Interviewer: The target is a dinitrogenase iron-molybdenum cofactor biosynthesis protein from Dehalococcoidia, possibly just one domain of it: MKIAISTMGQTVDSEVDSRFGRCRYFVIVDLETMQSRALDNSAATGSGGVGVSTTQTIIKEGVEAIITGNCGPNAHQALTAAGIKIITGITGNVQDVIEDYRSGKLKTSSQPNVGTHTGMNPGKITD

The starting design is a 63-residue minibinder: SNTPAIIAFVIVEGNIAAREAAAAGDEAGKKAAVQEVFKDIEKNFGDNPEVKKAMKDYLKRMS

This is the structural model for those sequences.
């Protein structure tokens, strides 16, 4: 069983990145071995439709949950369809977040925590 | 490896792409928008024939 955390750096000593789709890294943690590794997501920091690519990367990793600060409605819908638990509103040190998850302290988010983007492209919903 | 979950994801991504094209005023471009997203899905999951079939079936229903 594995989890993914959006992170500012490549190790468990780093901080949670507040962005799901445009975060710099994901730290993937195997909860059976407590080993972790980083996925570089920095290519997704450009403009355009990066949310689809990031969501597919996470689904391909086979994680049970994604832990992040913010997750937009499109990513939330896609991750939910793939059966992945989504935990938002999380900040702070990655190691602490891993322990909070393991102890059952983190609550699954049933709705996205960022709204429709209004002003850049009328009628477009992005993550 | 979790084929049913990936198929559910395919359907949702198709629906999102079509909805975003319609919201941008491009009703005629809905199918092209879905096809573009499905090219990305094929890069990651195209080895799975059930996922490829789900994408084909989705596009057929749009016609």
């Amino acid at each position: 069983m594995k989890i993914a955390i959006s992170t500012m750096g490549q190790t468990v000593d780093s901080e949670v990145d507040s962005r799901f789709g445009r975060c710099r890294y994901f730290v993937i943690v195997d909860l059976e071995t407590m080993q972790s590794r980083a996925l570089d997501n920095s290519a997704a920091t450009g403009s355009g439709g990066v949310g689809v690519s990031t969501t597919q990367t996470i689904i391909k990793e086979g994680v049970e949950a994604i832990i992040t600060g913010n997750c937009g409605p499109n990513a939330h819908q896609a991750l939910t369809a793939a059966g992945i638990k989504i935990i938002t509103g999380i900040t702070g040190n990655v190691q602490d977040v891993i322990e909070d998850y393991r102890s059952g302290k983190l609550k699954t988010s049933s709705q996205p925590n960022v709204g429709t983007h209004t002003g850049m492209n009328p009628g477009k919903i992005t993550d | 490896s979790n084929t049913p979950a990936i198929i559910a994801f395919v359907i949702v991504e198709g629906n999102i792409a079509a909805r975003e094209a319609a919201a941008a005023g491009d009703e005629a471009g809905k199918k092209a928008a879905v096809q573009e997203v499905f090219k990305d899905i094929e890069k990651n999951f195209g080895d799975n024939p059930e996922v490829k079939k789900a994408m084909k079936d989705y596009l057929k229903r749009m016609s």

Where do they meet?

Designer: On a largely helical patch of the target. From the binder's first helix, F9 lies against target T55, Q56, I59 and A78, while A5, A8, V12 and I16 cover the stretch from N74 to A82. Binder R19 and E20 hydrogen-bond to target N74. From the second helix, I41, N44 and F45 gather around target Q56, I59 and K60. All structures here are predictions, and each binding outcome is computed from them, not measured.

Interviewer: What does A8K/N15K do in the opening round?

Designer: Predicted binding is stronger, and the pair becomes the baseline, the best design so far. Binder K8 rests on target A81 just as alanine does, and position 15 has no stable contact before or after. The contacts don't explain the gain or single out either substitution.

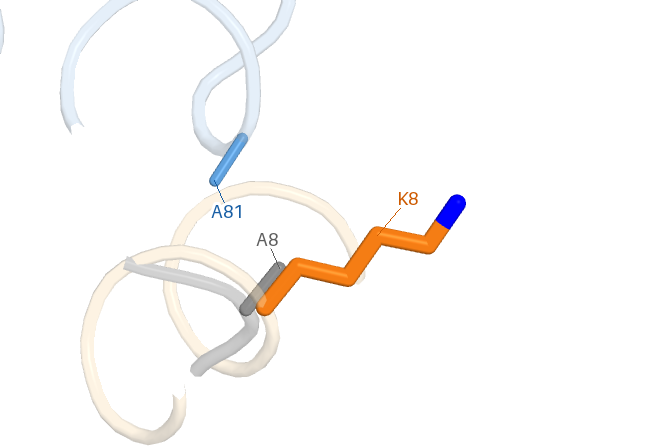
A8K is shown near target A81, with the old side chain gray, the new one orange and the target's residues blue. Dashes in these pictures mark polar contacts in a single prediction; a bond that most other predictions lack is treated as absent in the text.

Interviewer: And A5G/K8R?

Designer: It ranks far higher and is carried forward. Binder R8 still lies against target A81 and adds a hydrogen bond to its backbone. Glycine at 5 gives up alanine's packing on target A82, only grazing A81 and A82, while binder N2 gains a hydrogen bond to the A82 backbone. Removing the methyl group may let this end settle against the target, though the two substitutions share the credit.

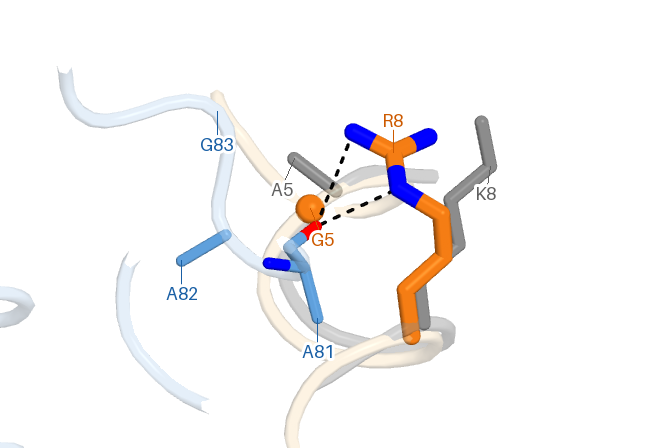
K8R and A5G are shown with target A81, A82 and G83.

Interviewer: How does I41Y fare?

Designer: It is much less likely to bind, by the model, and the baseline stays. Binder I41 sits against target Q56, whereas the tyrosine variant cannot be placed with confidence. The larger ring may not fit there.

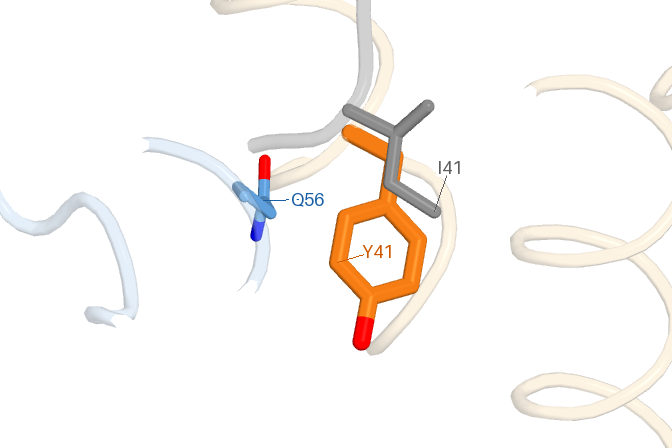
I41Y is shown beside target Q56.

Interviewer: What about I6L?

Designer: It is predicted to be harmless, but no improvement, so I6 remains. Either side chain only brushes target I59, which may be why the swap matters little. Elsewhere, binder R19 gains a hydrogen bond to target Q77, and binder F9 loses its contact with T55.

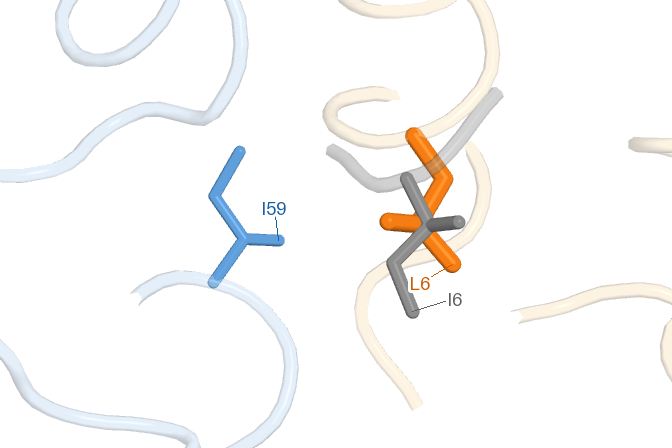
I6L is shown with target I59.

Interviewer: What comes of R8Y/E13R?

Designer: The predicted effect is strongly negative, and the pair is dropped. No reliable pose emerges. Tyrosine removes the guanidinium group that binder R8 offers to the target's A81 backbone, and E13R reverses a charge at a position skimming target V52 and A78. Either could be responsible.

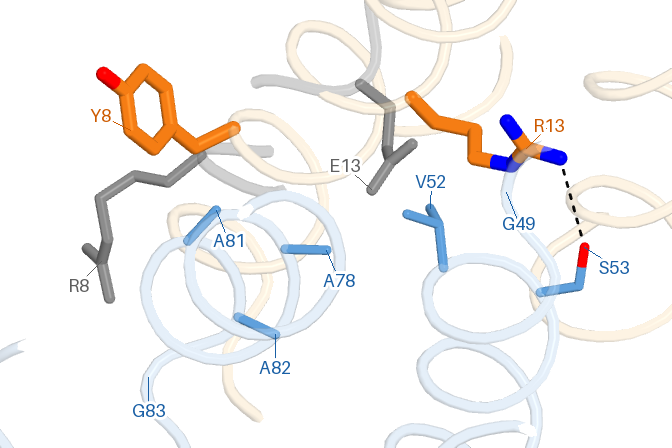
R8Y and E13R are shown among target G49, V52, S53, A78, A81, A82 and G83.

Interviewer: And the round with D40A?

Designer: Predicted binding is much weaker, so the aspartate stays. Binder D40 has only a marginal contact with target Q56, yet with alanine the model loses confidence in the complex. That contact doesn't account for so large a loss.

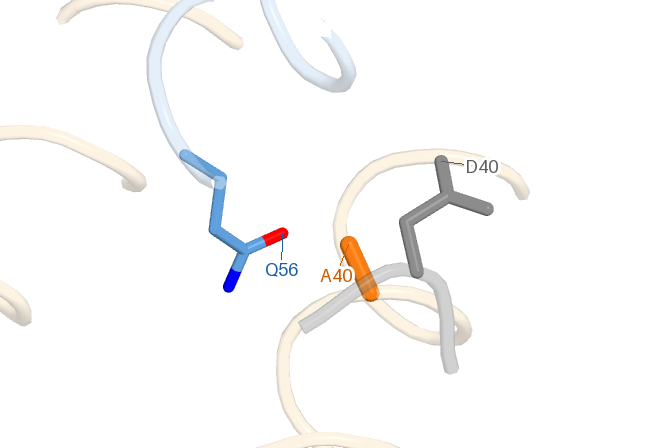
D40A is shown next to target Q56.

Interviewer: Where does G5W/R8M rank?

Designer: Far lower than the baseline, with no dependable placement on the target. Tryptophan puts a large ring where binder G5 passes target A81 and A82, and methionine cannot make R8's side-chain hydrogen bond. Crowding, the missing bond or both could explain it.

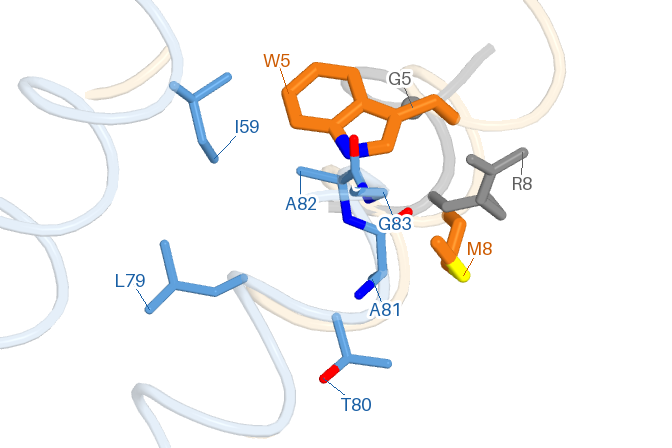
G5W and R8M are laid onto the earlier design's pose, with target I59, L79, T80, A81, A82 and G83.

Interviewer: How about G5K/E20Q?

Designer: That pair is predicted to be very harmful and is set aside. Binder K5 packs against target A82, but N2's hydrogen bond to that residue disappears. Binder Q20 only grazes target N74, where glutamate makes a hydrogen bond. Binder I16 and R19 gain contacts with target Q77, which apparently don't compensate.

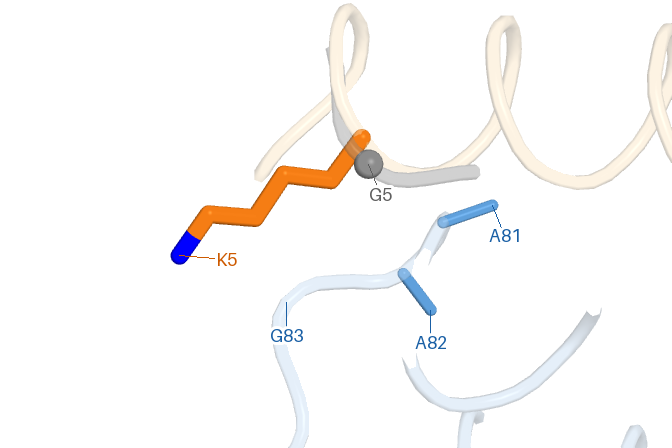
G5K is shown with target A81, A82 and G83.

Interviewer: What happens with V37L?

Designer: The rank is about the same, and the baseline keeps valine. The longer leucine turns a glancing contact with target V52 into real packing, and binder E13 settles against target A78. Extra contact alone doesn't ensure stronger predicted binding.

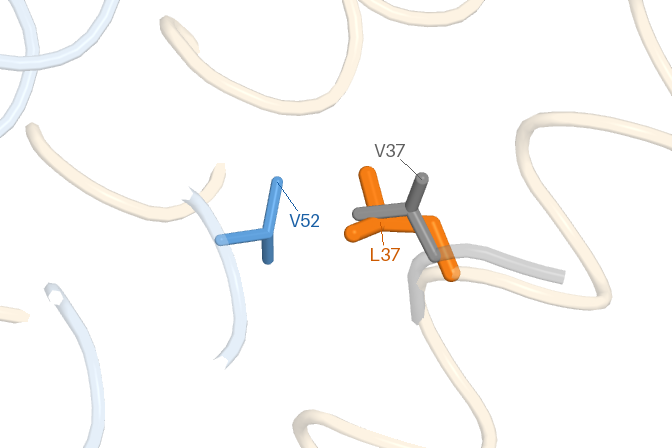
V37L is shown beside target V52.

Interviewer: And E13D/F45D?

Designer: It ranks far lower and is discarded, its pose uncertain. In the baseline, binder F45 covers target Q56, I59 and K60, and aspartate replaces that ring with a small charged group poorly suited to isoleucine. That is a plausible cause, but shortening binder E13, near target V52 and A78, may contribute.

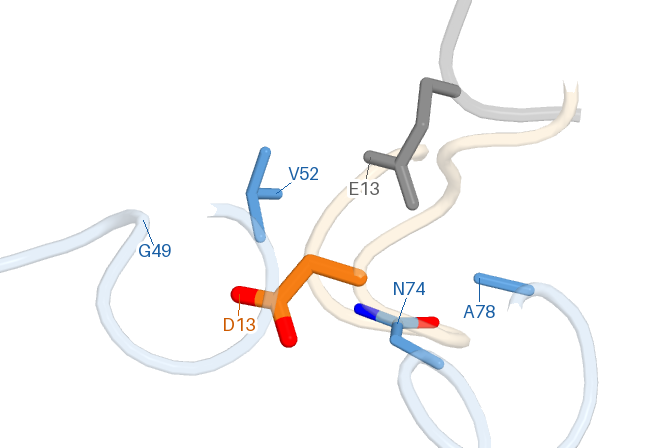
E13D is laid onto the earlier design's pose, with target G49, V52, N74 and A78.

Interviewer: What does G5I do?

Designer: Predicted binding is much weaker, and glycine stays. Where binder G5 skims target A81 and A82, isoleucine leaves the model without a convincing arrangement. This round isolates position 5, and I infer there is little room there, which also fits the tryptophan and lysine variants.

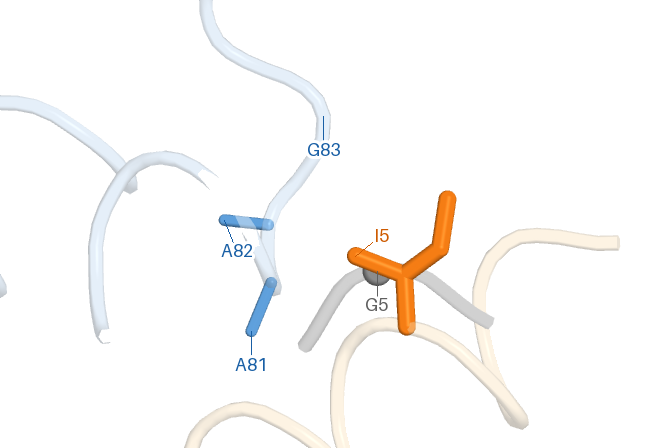
G5I is laid onto the earlier design's pose, with target A81, A82 and G83.

Interviewer: How does D40T/N44R turn out?

Designer: By the model, it is far less likely to bind, so neither substitution is kept. Its pose is unresolved. Binder N44 normally hydrogen-bonds to target Q56 and leans on K60, so arginine would bring like charges together. But replacing D40, beside target Q56, is already costly with alanine, so I can't blame the arginine alone.

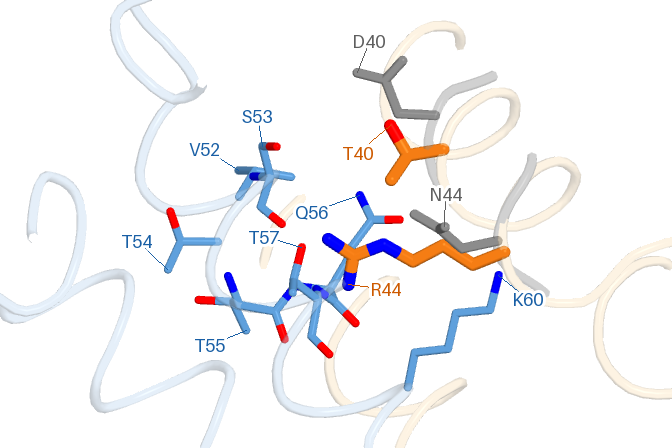
N44R and D40T are laid onto the earlier design's pose, with target V52, S53, T54, T55, Q56, T57 and K60.

Interviewer: What about E13K/F45I?

Designer: The predicted effect is strongly negative, and the baseline holds. Binder K13 reaches target V52 and hydrogen-bonds to Q56, and binder F9 also picks up V52. However, I45 keeps none of phenylalanine's contacts, and binder I41 and N44 lose theirs with target Q56 and K60. The second helix seems to lose its grip, perhaps for want of the ring.

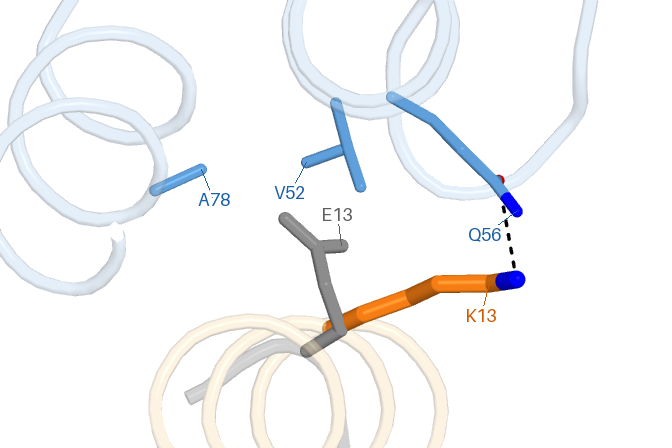
E13K is shown with target V52, Q56 and A78.

Interviewer: And N2E/F45Y?

Designer: It ranks far lower, has no trustworthy pose, and is not adopted. A charged glutamate lacks the amide donor that binder N2 can offer to the target's A82 backbone. Tyrosine adds a hydroxyl to the ring lying on target Q56, I59 and K60. Their effects can't be separated.

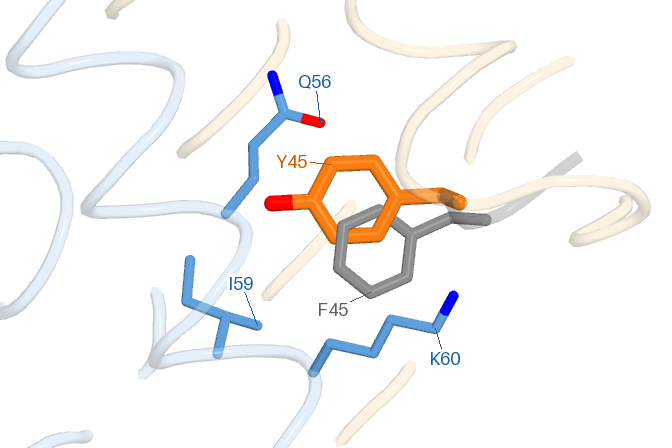
F45Y is laid onto the earlier design's pose, with target Q56, I59 and K60.

Interviewer: What is the result for E20D/I41R?

Designer: The pair is predicted to be very harmful, leaving the baseline unchanged. Binder D20 loses the hydrogen bond to target N74, probably because it is shorter. R41 still packs against target Q56, as isoleucine does, and binder N44 gains a hydrogen bond to K60. The lost bond echoes the E20Q round, though a bulky charge at 41 could also hurt.

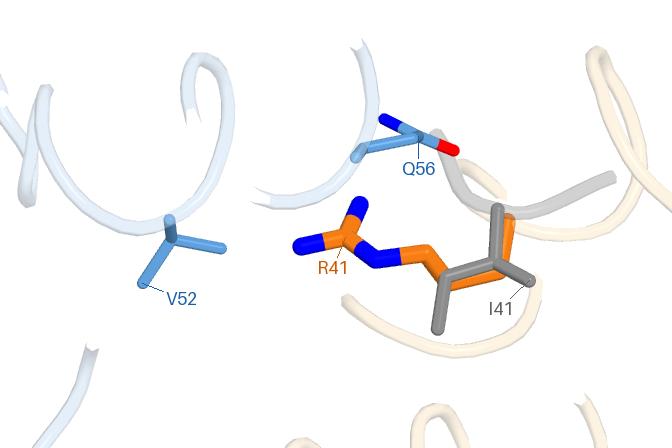
I41R is shown with target V52 and Q56.

Interviewer: How does N44D fare?

Designer: Predicted binding is stronger, and this becomes the baseline. Binder D44 keeps the hydrogen bond to target Q56 and the packing on K60, and adds a salt bridge to that lysine. Binder D40 gains a backbone hydrogen bond to Q56, while I41 loses its packing there. Adding a complementary charge without adding bulk is the likely reason.

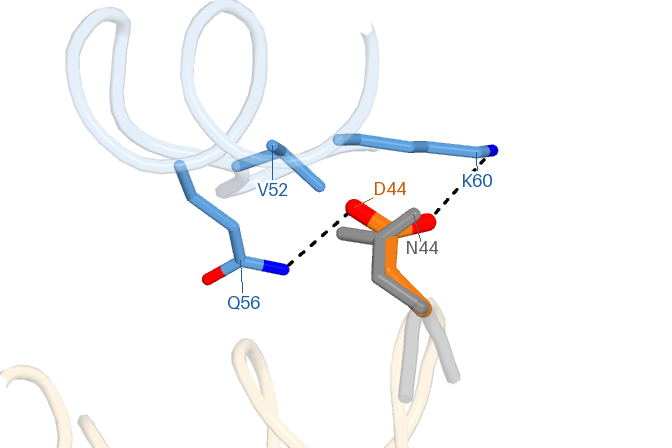
N44D is shown with target V52, Q56 and K60.

Interviewer: Which design is best overall?

Designer: The one carrying A5G/A8R/N15K/N44D, which ranks far higher than the start and has a confidently predicted interface: SNTPGIIRFVIVEGKIAAREAAAAGDEAGKKAAVQEVFKDIEKDFGDNPEVKKAMKDYLKRMS

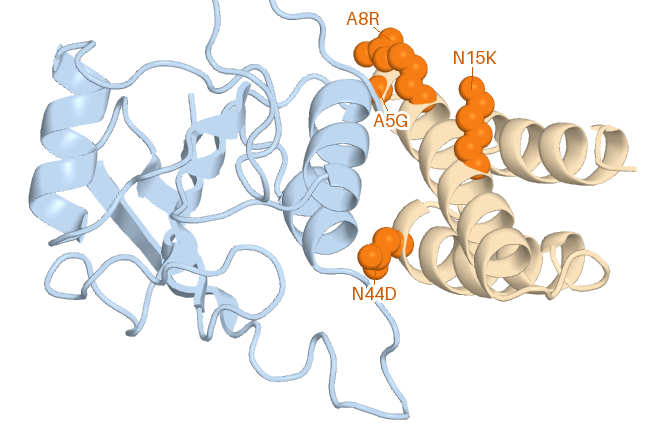
The whole final complex has the target in pale blue and the binder in pale orange, with side chains that differ from the start as orange spheres.

Interviewer: So what does this target want from a binder?

Designer: The predictions favor a hydrophobic center with polar anchors around it. Binder F9 and V12 cover the target's surface around A78, I16 meets N74, and F45 lies on I59 and K60, though F9, V12 and I16 are never varied. At one edge, the model prefers glycine at binder position 5, with N2 and R8 hydrogen-bonding to the backbone of target A82 and A81. At another, binder R19 and E20 hydrogen-bond to target N74. The clearest chemical match is aspartate at binder 44, facing target K60.

The predictions argue against bulk at binder 5, tyrosine at 41 and alanine at 40. They also caution against replacing E13, E20 or F45, although that evidence comes only from paired substitutions. Leucine at 6 or 37 is tolerated but brings no predicted gain.